Client: My target is a transcriptional regulator from Leeuwenhoekiella, possibly just one domain of it. How does my starting nanobody sit on it?

Target: MKAPSKKPNLSPYERYLLSALAYGVPVGKLPVILEFYSIEANSIGIVDKHLRSLRKKFNCKTNTQLVYELRNRVVALDLEGIGLRTLGFENPE

Nanobody: QVQLVESGGGLVQAEGSLRLSCLVSGDIDSIYILGWYRQAPGKQREFVARITSGGRTGYADSVRGRFTISKDNSKKTLYLQMGSLQPEDTAVYYCRLVSYNSYWGQGTQVTVSS

Predicted structure:
Amino acid sequence: MKAPSKKPNLSPYERYLLSALAYGVPVGKLPVILEFYSIEANSIGIVDKHLRSLRKKFNCKTNTQLVYELRNRVVALDLEGIGLRTLGFENPE
Amino acid sequence: QVQLVESGGGLVQAEGSLRLSCLVSGDIDSIYILGWYRQAPGKQREFVARITSGGRTGYADSVRGRFTISKDNSKKTLYLQMGSLQPEDTAVYYCRLVSYNSYWGQGTQVTVSS
């Protein structure tokens, strides 16, 4: 029996997607985040499918709502090392 | 639109060295990851090494310390320097580019004899 939509853990896939969205990474760059963290099933189509699944799992209508609801689960990302500095993103302060 | 062409594979004796190259052609995003994967007969393809557009590198534990990934932006070429090769490194090695889309090369065979 599955617990209500609040879950204590996210898969590595879900955790990195959530965290990247929280730092403002565009959806089109999520494959790069996943590859950096060694998640090979990272095509944009697979990413889109996972984002839809996450929104359903947590009863959210938008990615923004999803990030807000799960904000305590965000982990630090090495955006400079990934090469996102040219988009104006910085490490979190 | 993007093509990846590997070269430099071949037969090498155990403890030997080999350098793989991957020429990247076409227009690519300024933000990407280039990497090497390998697949031995009867096994799943596995990650070997990656380098980000910003120059950060990562390695599988099985190759750390023996392999070095690098890139030359002016030549649009990704490299894998393989040292202290062992028979278990025998595989087809694939170049991969991840950006909005994901691209794979055709692979180059590396065979390490004992």
């Amino acid at each position: 029996m599955k617990a209500p939509s609040k879950k204590p853990n996210l898969s590595p896939y879900e955790r990195y997607l959530l965290s990247a969205l929280a730092y403002g990474v565009p959806v089109g760059k999520l494959p790069v985040i996943l590859e950096f963290y060694s998640i090979e099933a990272n095509s944009i189509g697979i990413v889109d499918k996972h984002l839809r699944s996450l929104r359903k799992k947590f009863n959210c209508k938008t990615n923004t709502q999803l990030v807000y609801e799960l904000r305590n689960r965000v982990v630090a990302l090495d955006l400079e090392g990934i090469g996102l500095r040219t988009l104006g993103f910085e490490n979190p302060e | 639109q993007v093509q990846l062409v590997e070269s430099g594979g071949g037969l090498v004796q155990a403890e030997g060295s080999l350098r793989l190259s991957c020429l990247v052609s076409g227009d690519i995003d300024s933000i990407y990851i280039l990497g090497w994967y390998r697949q031995a007969p009867g096994k799943q393809r596995e990650f070997v090494a990656r380098i980000t557009s910003g120059g950060r590198t990562g390695y599988a534990d099985s190759v750390r310390g023996r392999f070095t990934i690098s890139k030359d932006n002016s030549k649009k070429t990704l490299y894998l320097q393989m040292g202290s090769l062992q028979p278990e490194d025998t595989a087809v090695y694939y170049c991969r580019l991840v950006s909005y889309n994901s691209y794979w090369g055709q692979g180059t065979q590396v065979t390490v004899s004992s």

Consultant: Every structure and outcome here comes from computation, not from measured affinities. Numbering is sequential along each chain, with no antibody scheme.

The nanobody's CDR1 meets target Lys29 through Asp29 and Ile31, while its Ile33 lies against target Val32, Glu35 and Phe36. CDR2 spans target Phe36 and the stretch from Asp78 to Ile82. CDR3 rests on the target's Gly28, Pro31 and Glu35, and framework Tyr37 hydrogen-bonds to that glutamate.

Client: I'm planning p.Ser53Leu/p.Arg56Asn/p.Val98Ser/p.Ser99Ile. Both serines only graze the target, Arg56 pairs with target Asp78, and Val98 rests on target Pro31 and Glu35. What happens to binding?

Consultant: Predicted binding decreases, and no reliable pose emerges. Losing a salt bridge and a nonpolar contact could explain it, but the four mutations can't be separated.

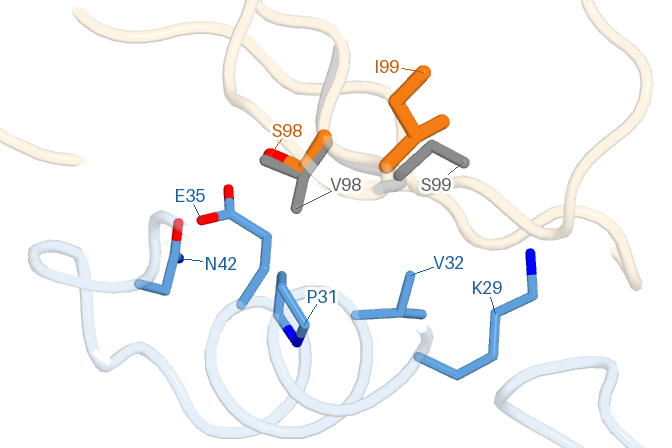
p.Val98Ser/p.Ser99Ile laid onto the earlier pose near target Pro31 and Glu35, with old side chains gray, new ones orange and target residues blue. Throughout, dashed lines are the polar contacts of just the one model drawn; some don't hold up in repeat predictions, and the text doesn't count them.

Client: In which direction does p.Asp29Gln/p.Arg50Met/p.Ser53Val/p.Arg96Tyr push binding? Asp29 pairs with target Lys29 and Arg96 with target Glu35. Arg50 hydrogen-bonds to target Ser38 and the Glu35 backbone, while Ser53 skims target Ile82.

Consultant: Downward, by prediction. The binding position becomes uncertain, plausibly because three charged contacts go at once.

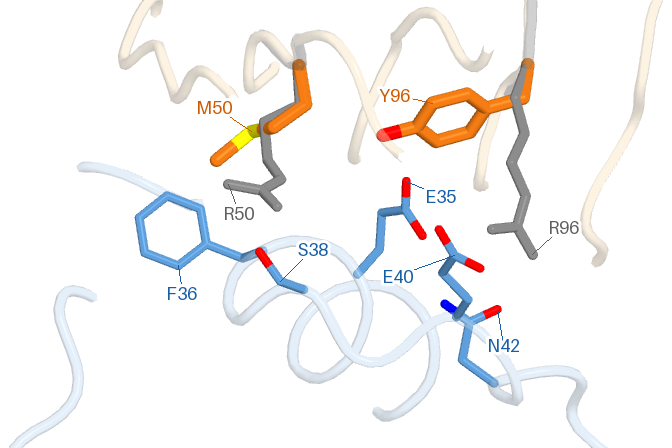
p.Arg50Met/p.Arg96Tyr overlaid on the earlier pose, beside target Glu35, Phe36 and Ser38.

Client: Does p.Thr52Tyr/p.Gly54Thr give better affinity than the running best? Thr52 sits against target Phe36 and Ile82 and hydrogen-bonds to the Gly81 backbone; Gly54 brushes target Gly83.

Consultant: No, poorer predicted affinity, with no dependable placement. Both side chains grow where CDR2 approaches the target's backbone, so crowding is a reasonable guess.

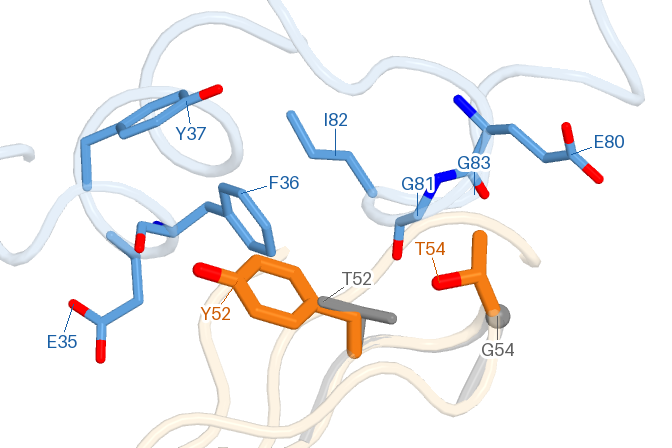
p.Thr52Tyr/p.Gly54Thr on the earlier pose, with target Phe36, Gly81 and Ile82.

Client: Next round is p.Tyr100Asp. The tyrosine leans on target Gly28 and Ile44. What happens?

Consultant: Predicted binding increases greatly, making this the running best. Asp100 itself only skims the target, but the binder's Asp29 now packs against target Lys29, Ile31 forms a backbone hydrogen bond with that lysine, and Val98 reaches target Val32. Removing the ring may let the loops settle closer, and a negative charge may suit the nearby lysine, though Asp100 forms no salt bridge.

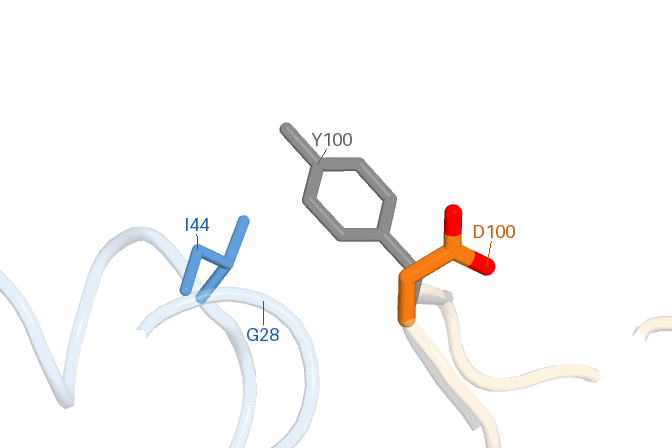
p.Tyr100Asp beside target Gly28 and Ile44.

Client: Which way does p.Arg50Glu push it? Arg50 lies on target Phe36 and bonds to Ser38 and the Glu35 backbone.

Consultant: Sharply downward in the prediction, leaving no credible pose. This single mutation shows that the position matters. Glutamate can't donate arginine's hydrogen bonds, and it probably repels target Glu35.

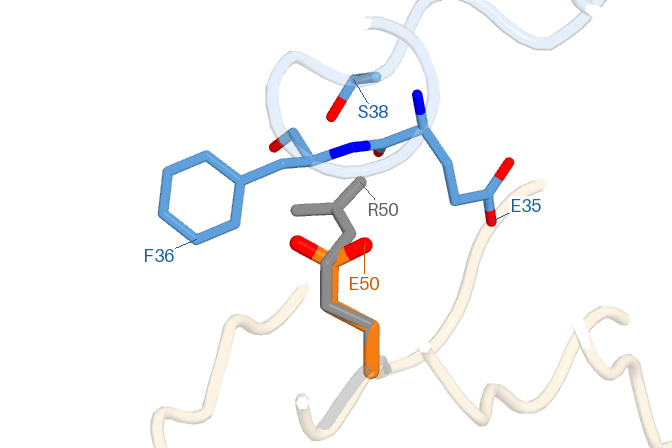
p.Arg50Glu placed on the earlier pose, near target Glu35, Phe36 and Ser38.

Client: Does p.Arg96His/p.Asp100Ser improve on the running best? Arg96 pairs with target Glu35 and hydrogen-bonds to Asn42; Asp100 lightly touches target Gly28 and Lys29.

Consultant: No, modelled affinity is poorer. His96 hardly reaches target Glu35 and Ser100 stays peripheral, although binder Arg56 gains contact with target Phe36. Histidine is shorter and mostly neutral, so the lost salt bridge is a likely cost; losing the aspartate's charge may contribute.

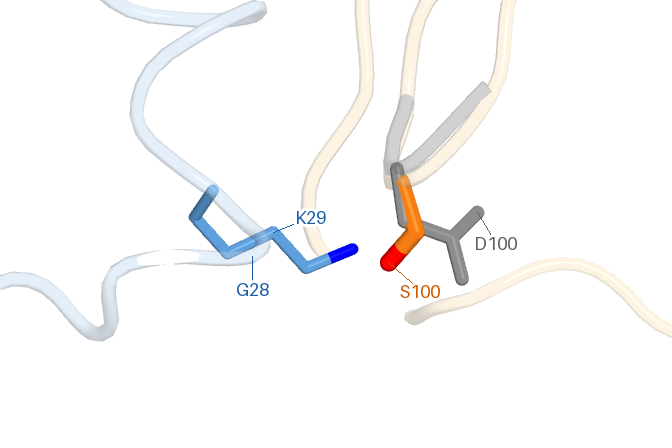
p.Asp100Ser next to target Gly28 and Lys29.

Client: Suppose I introduce p.Ile31Gln/p.Arg56Tyr. Ile31 nestles against target Lys29, Leu84 and Leu87, and Arg56 pairs with target Asp78. What happens?

Consultant: Binding is expected to decrease. Gln31 keeps the backbone hydrogen bond but packs only against target Leu84. Tyr56 touches target Gly81 and has no salt bridge. A polar amide among leucines and an uncharged ring near an aspartate both look like poorer matches.

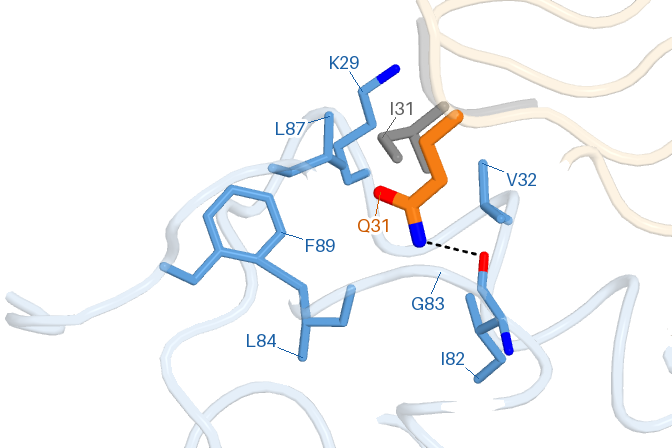
p.Ile31Gln among target Lys29, Leu84 and Leu87.

Client: Where does p.Arg56Thr/p.Arg96Tyr/p.Val98Thr/p.Asp100Gln send binding? The arginines pair with target Asp78 and Glu35, Val98 covers target Pro31 and Val32, and Asp100 sits at the rim.

Consultant: Far downward, with no trustworthy pose predicted. Neither target acid keeps its positive partner, and a hydroxyl enters a nonpolar contact; any of these could matter.

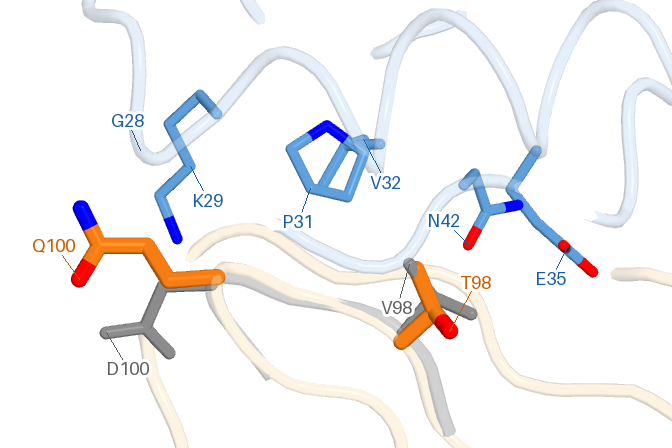
p.Val98Thr/p.Asp100Gln superimposed on the earlier pose, near target Lys29, Pro31 and Val32.

Client: Does p.Thr52Ser/p.Arg56Lys give better affinity? Thr52 bonds to the target's Gly81 backbone, and Arg56 pairs with target Asp78.

Consultant: Yes, better predicted affinity, so this becomes the running best. Ser52 retains the hydrogen bond and the packing on target Phe36 and Ile82. Lys56 keeps the salt bridge and adds contact with target Phe36, while binder Ser53 gains a hydrogen bond to the target's Ile82 backbone. Slimmer side chains with the same chemistry may seat CDR2 more snugly, though neither mutation earns the credit alone.

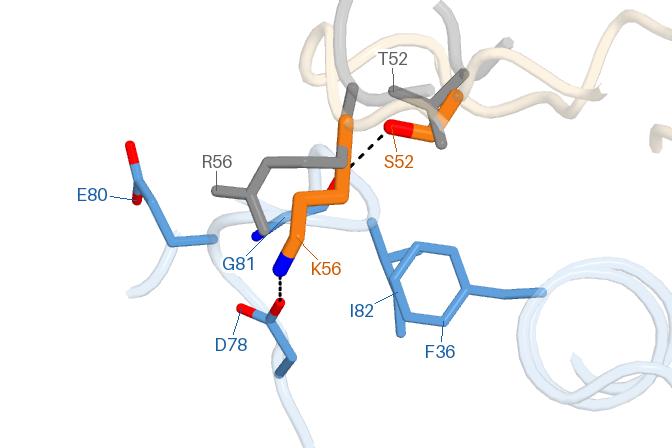
p.Thr52Ser/p.Arg56Lys with target Phe36, Asp78, Gly81 and Ile82.

Client: I'm planning p.Tyr32Ser/p.Arg50His. Tyr32 grazes target Val32 and Ile82, and Arg50 bonds to target Ser38 and the Glu35 backbone. What happens?

Consultant: Computed binding decreases steeply, and the pose is unresolved. Histidine probably can't span arginine's hydrogen bonds, although losing Tyr32 may also hurt.

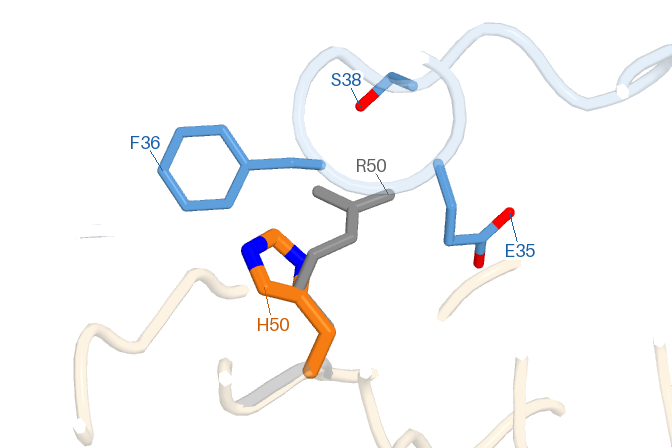
p.Arg50His set on the earlier pose, facing target Glu35, Phe36 and Ser38.

Client: In which direction does p.Ser52Gly push it? That serine touches target Phe36 and Ile82 and bonds to the Gly81 backbone.

Consultant: Strongly downward, the prediction says. Gly52 makes only faint contact with target Gly81 and Ile82; the hydrogen bond and Phe36 packing are gone. The small hydroxyl side chain seems to anchor the loop, and glycine may also loosen it.

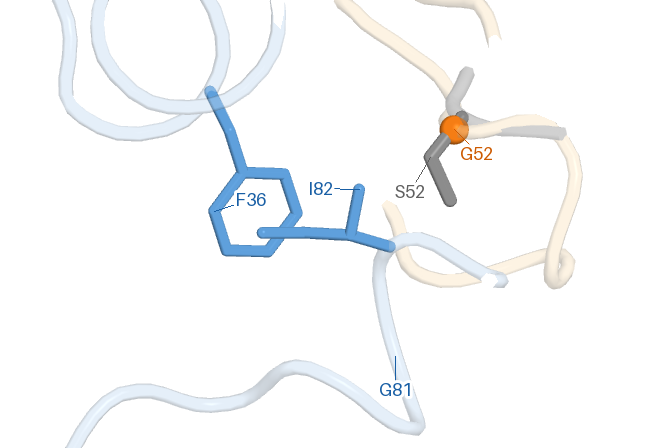
p.Ser52Gly near target Phe36, Gly81 and Ile82.

Client: Does p.Asp29Tyr/p.Ser53Ile/p.Gly54Ile/p.Val98Tyr beat the running best? Asp29 pairs with target Lys29, Ser53 and Gly54 bond to the target's Ile82 backbone, and Val98 covers target Pro31, Val32 and Glu35.

Consultant: No, predicted affinity is much poorer, with no convincing placement. All three loops gain bulk and a salt bridge is sacrificed, so blame can't be assigned.

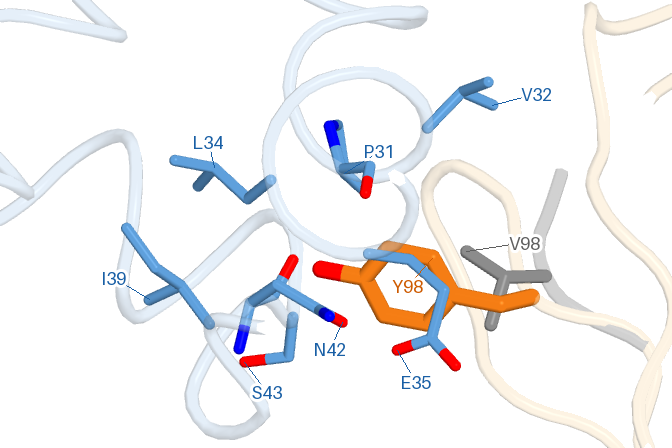
p.Val98Tyr laid over the earlier pose, by target Pro31, Val32 and Glu35.

Client: What happens with p.Ser52Asn/p.Arg96Thr? Ser52 bonds to the target's Gly81 backbone, and Arg96 pairs with target Glu35.

Consultant: Modelled binding drops heavily, and no firm pose remains. Threonine can't supply the salt bridge, and asparagine, though polar, may not fit where a short hydroxyl side chain does.

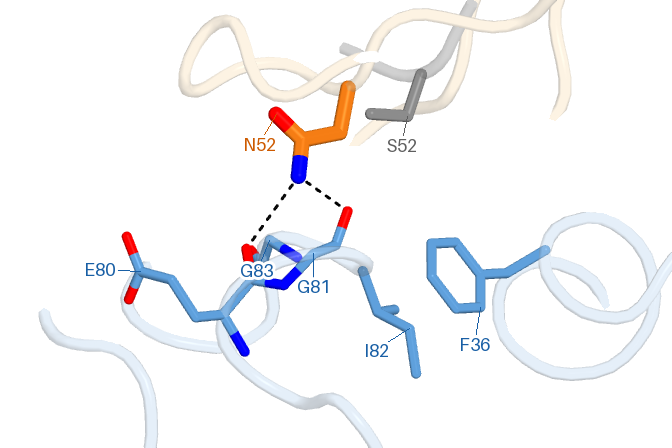
p.Ser52Asn on the earlier pose, beside target Phe36, Gly81 and Ile82.

Client: Which way does p.Tyr32Val/p.Ser53Phe move binding? Tyr32 skims target Val32 and Ile82; Ser53 bonds to the target's Ile82 backbone.

Consultant: A long way downward, by prediction. The binder's Val32 makes no consistent contact, and Phe53 rests on target Gly83 without the hydrogen bond. That lost bond may matter, or Tyr32 may support the loops in ways its contacts don't reveal.

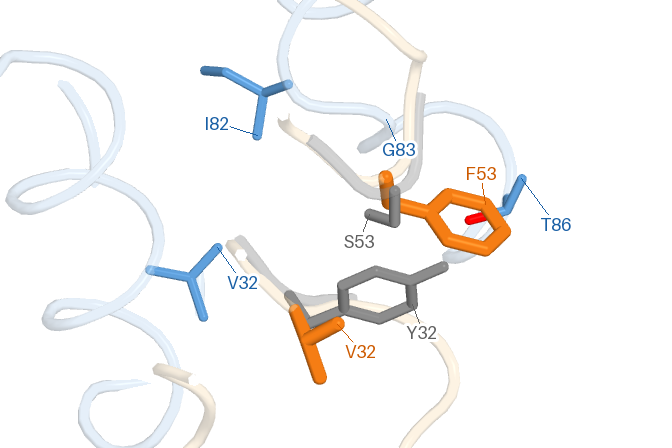
p.Tyr32Val/p.Ser53Phe with target Val32, Ile82 and Gly83.

Client: Does p.Asp29Gly/p.Arg50Tyr raise affinity? Asp29 pairs with target Lys29, and Arg50 bonds to target Ser38 and the Glu35 backbone.

Consultant: No, expected affinity is far poorer, and the docking is uncertain. Glycine forfeits the salt bridge, and a rigid tyrosine is unlikely to reproduce arginine's bonds.

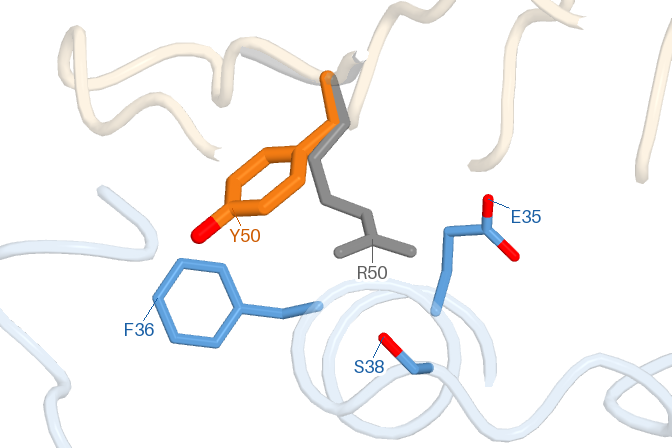
p.Arg50Tyr overlaid on the earlier pose, near target Glu35, Phe36 and Ser38.

Client: I'm considering p.Ile33Pro/p.Val98Tyr. Both residues lie against target Val32 and Glu35, with Ile33 also on Phe36 and Val98 on Pro31. What happens?

Consultant: Predicted binding decreases greatly, with no reliable pose. Proline could distort the binder's backbone, and tyrosine may be too large against this target helix.

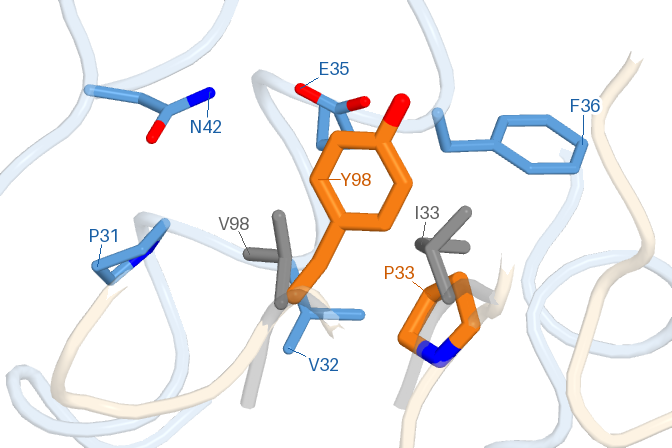
p.Ile33Pro/p.Val98Tyr placed on the earlier pose, along target Pro31, Val32, Glu35 and Phe36.

Client: In which direction does p.Ile31Met/p.Ile33Val/p.Gly54Ala/p.Arg96Lys push binding? Ile31 touches target Lys29, Val32 and Leu84, and my Ile33 touches target Val32, Glu35 and Phe36. Gly54 bonds to the target's Ile82 backbone, and Arg96 pairs with target Glu35.

Consultant: Upward in the prediction, giving a new running best. Met31 keeps the old contacts and adds target Ile33. Val33 holds target Glu35 and Phe36 but releases Val32. Ala54 trades the backbone hydrogen bond for packing on target Gly81, and Lys96 both pairs with and packs against target Glu35. These conservative changes may refine the fit, but none is tested alone.

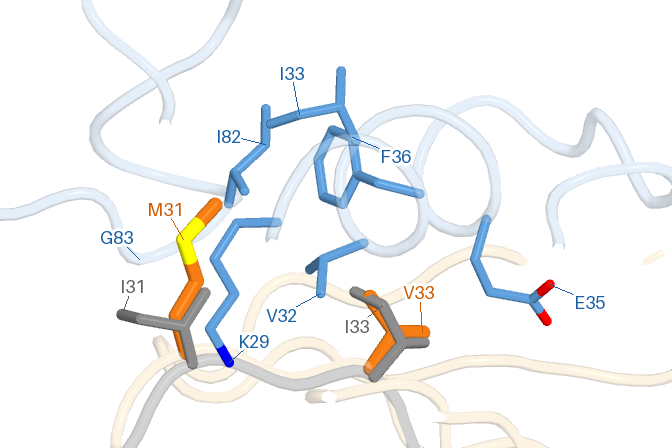
p.Ile31Met/p.Ile33Val against target Lys29, Val32, Ile33 and Phe36.

Client: Does p.Asp29Val/p.Tyr32Leu/p.Arg50Lys/p.Ser102Ile give better affinity than that? Asp29 pairs with target Lys29, and Arg50 now bonds to target Ser38 and the Phe36 backbone. Tyr32 brushes target Val32 and Ile82, and Ser102 target Asn42.

Consultant: No, much poorer predicted affinity, without a dependable pose. Lysine keeps the charge but lacks arginine's broad hydrogen-bonding group. Since the Asp29 salt bridge also goes, the cause stays open.

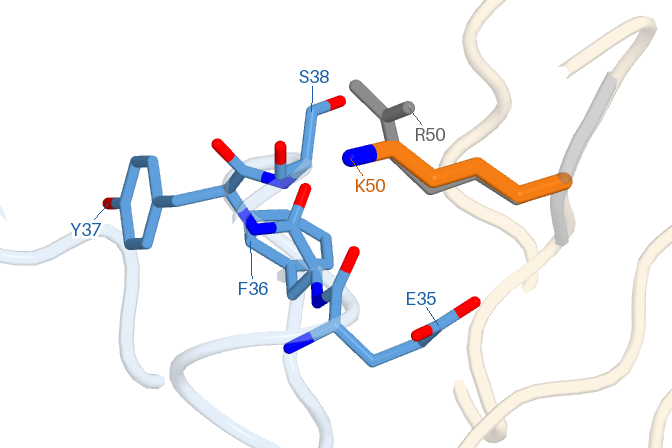
p.Arg50Lys superimposed on the earlier pose, by target Glu35, Phe36 and Ser38.

Client: Which design comes out best overall?

Consultant: The one carrying p.Ile31Met/p.Ile33Val/p.Thr52Ser/p.Gly54Ala/p.Arg56Lys/p.Arg96Lys/p.Tyr100Asp. It is predicted to bind far better than the start, with moderate confidence in the interface.

Final nanobody: QVQLVESGGGLVQAEGSLRLSCLVSGDIDSMYVLGWYRQAPGKQREFVARISSAGKTGYADSVRGRFTISKDNSKKTLYLQMGSLQPEDTAVYYCKLVSDNSYWGQGTQVTVSS

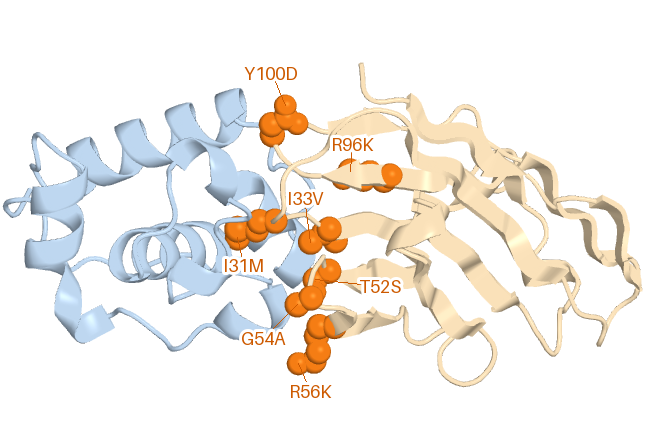
The whole final complex, with the target pale blue, the binder pale orange and side chains that differ from the start as orange spheres.

Client: So what does this target want from a binder?

Consultant: The predictions favor matched charges: binder Asp29 for target Lys29, and long positive side chains at binder positions 56 and 96 for target Asp78 and Glu35. They favor Arg50 beside target Phe36 and Ser38; every variant replacing it fares worse. Binder Tyr37 bonds to target Glu35, but is never varied.

Against the target's Pro31, Val32, Phe36 and Leu84, they favor aliphatic side chains, here Met31, Val33 and Val98. Along the target's Gly81 and Ile82, they favor small residues: hydroxyl-bearing Ser52 and Ser53, then Ala54. At binder position 100, aspartate does much better than tyrosine.

They disfavor glutamate at binder position 50 and glycine at 52, each shown by a single mutation. On the weaker evidence of combined mutations, they also disfavor breaking the salt bridges, replacing Tyr32, and adding bulk at positions 52 to 54 or 98.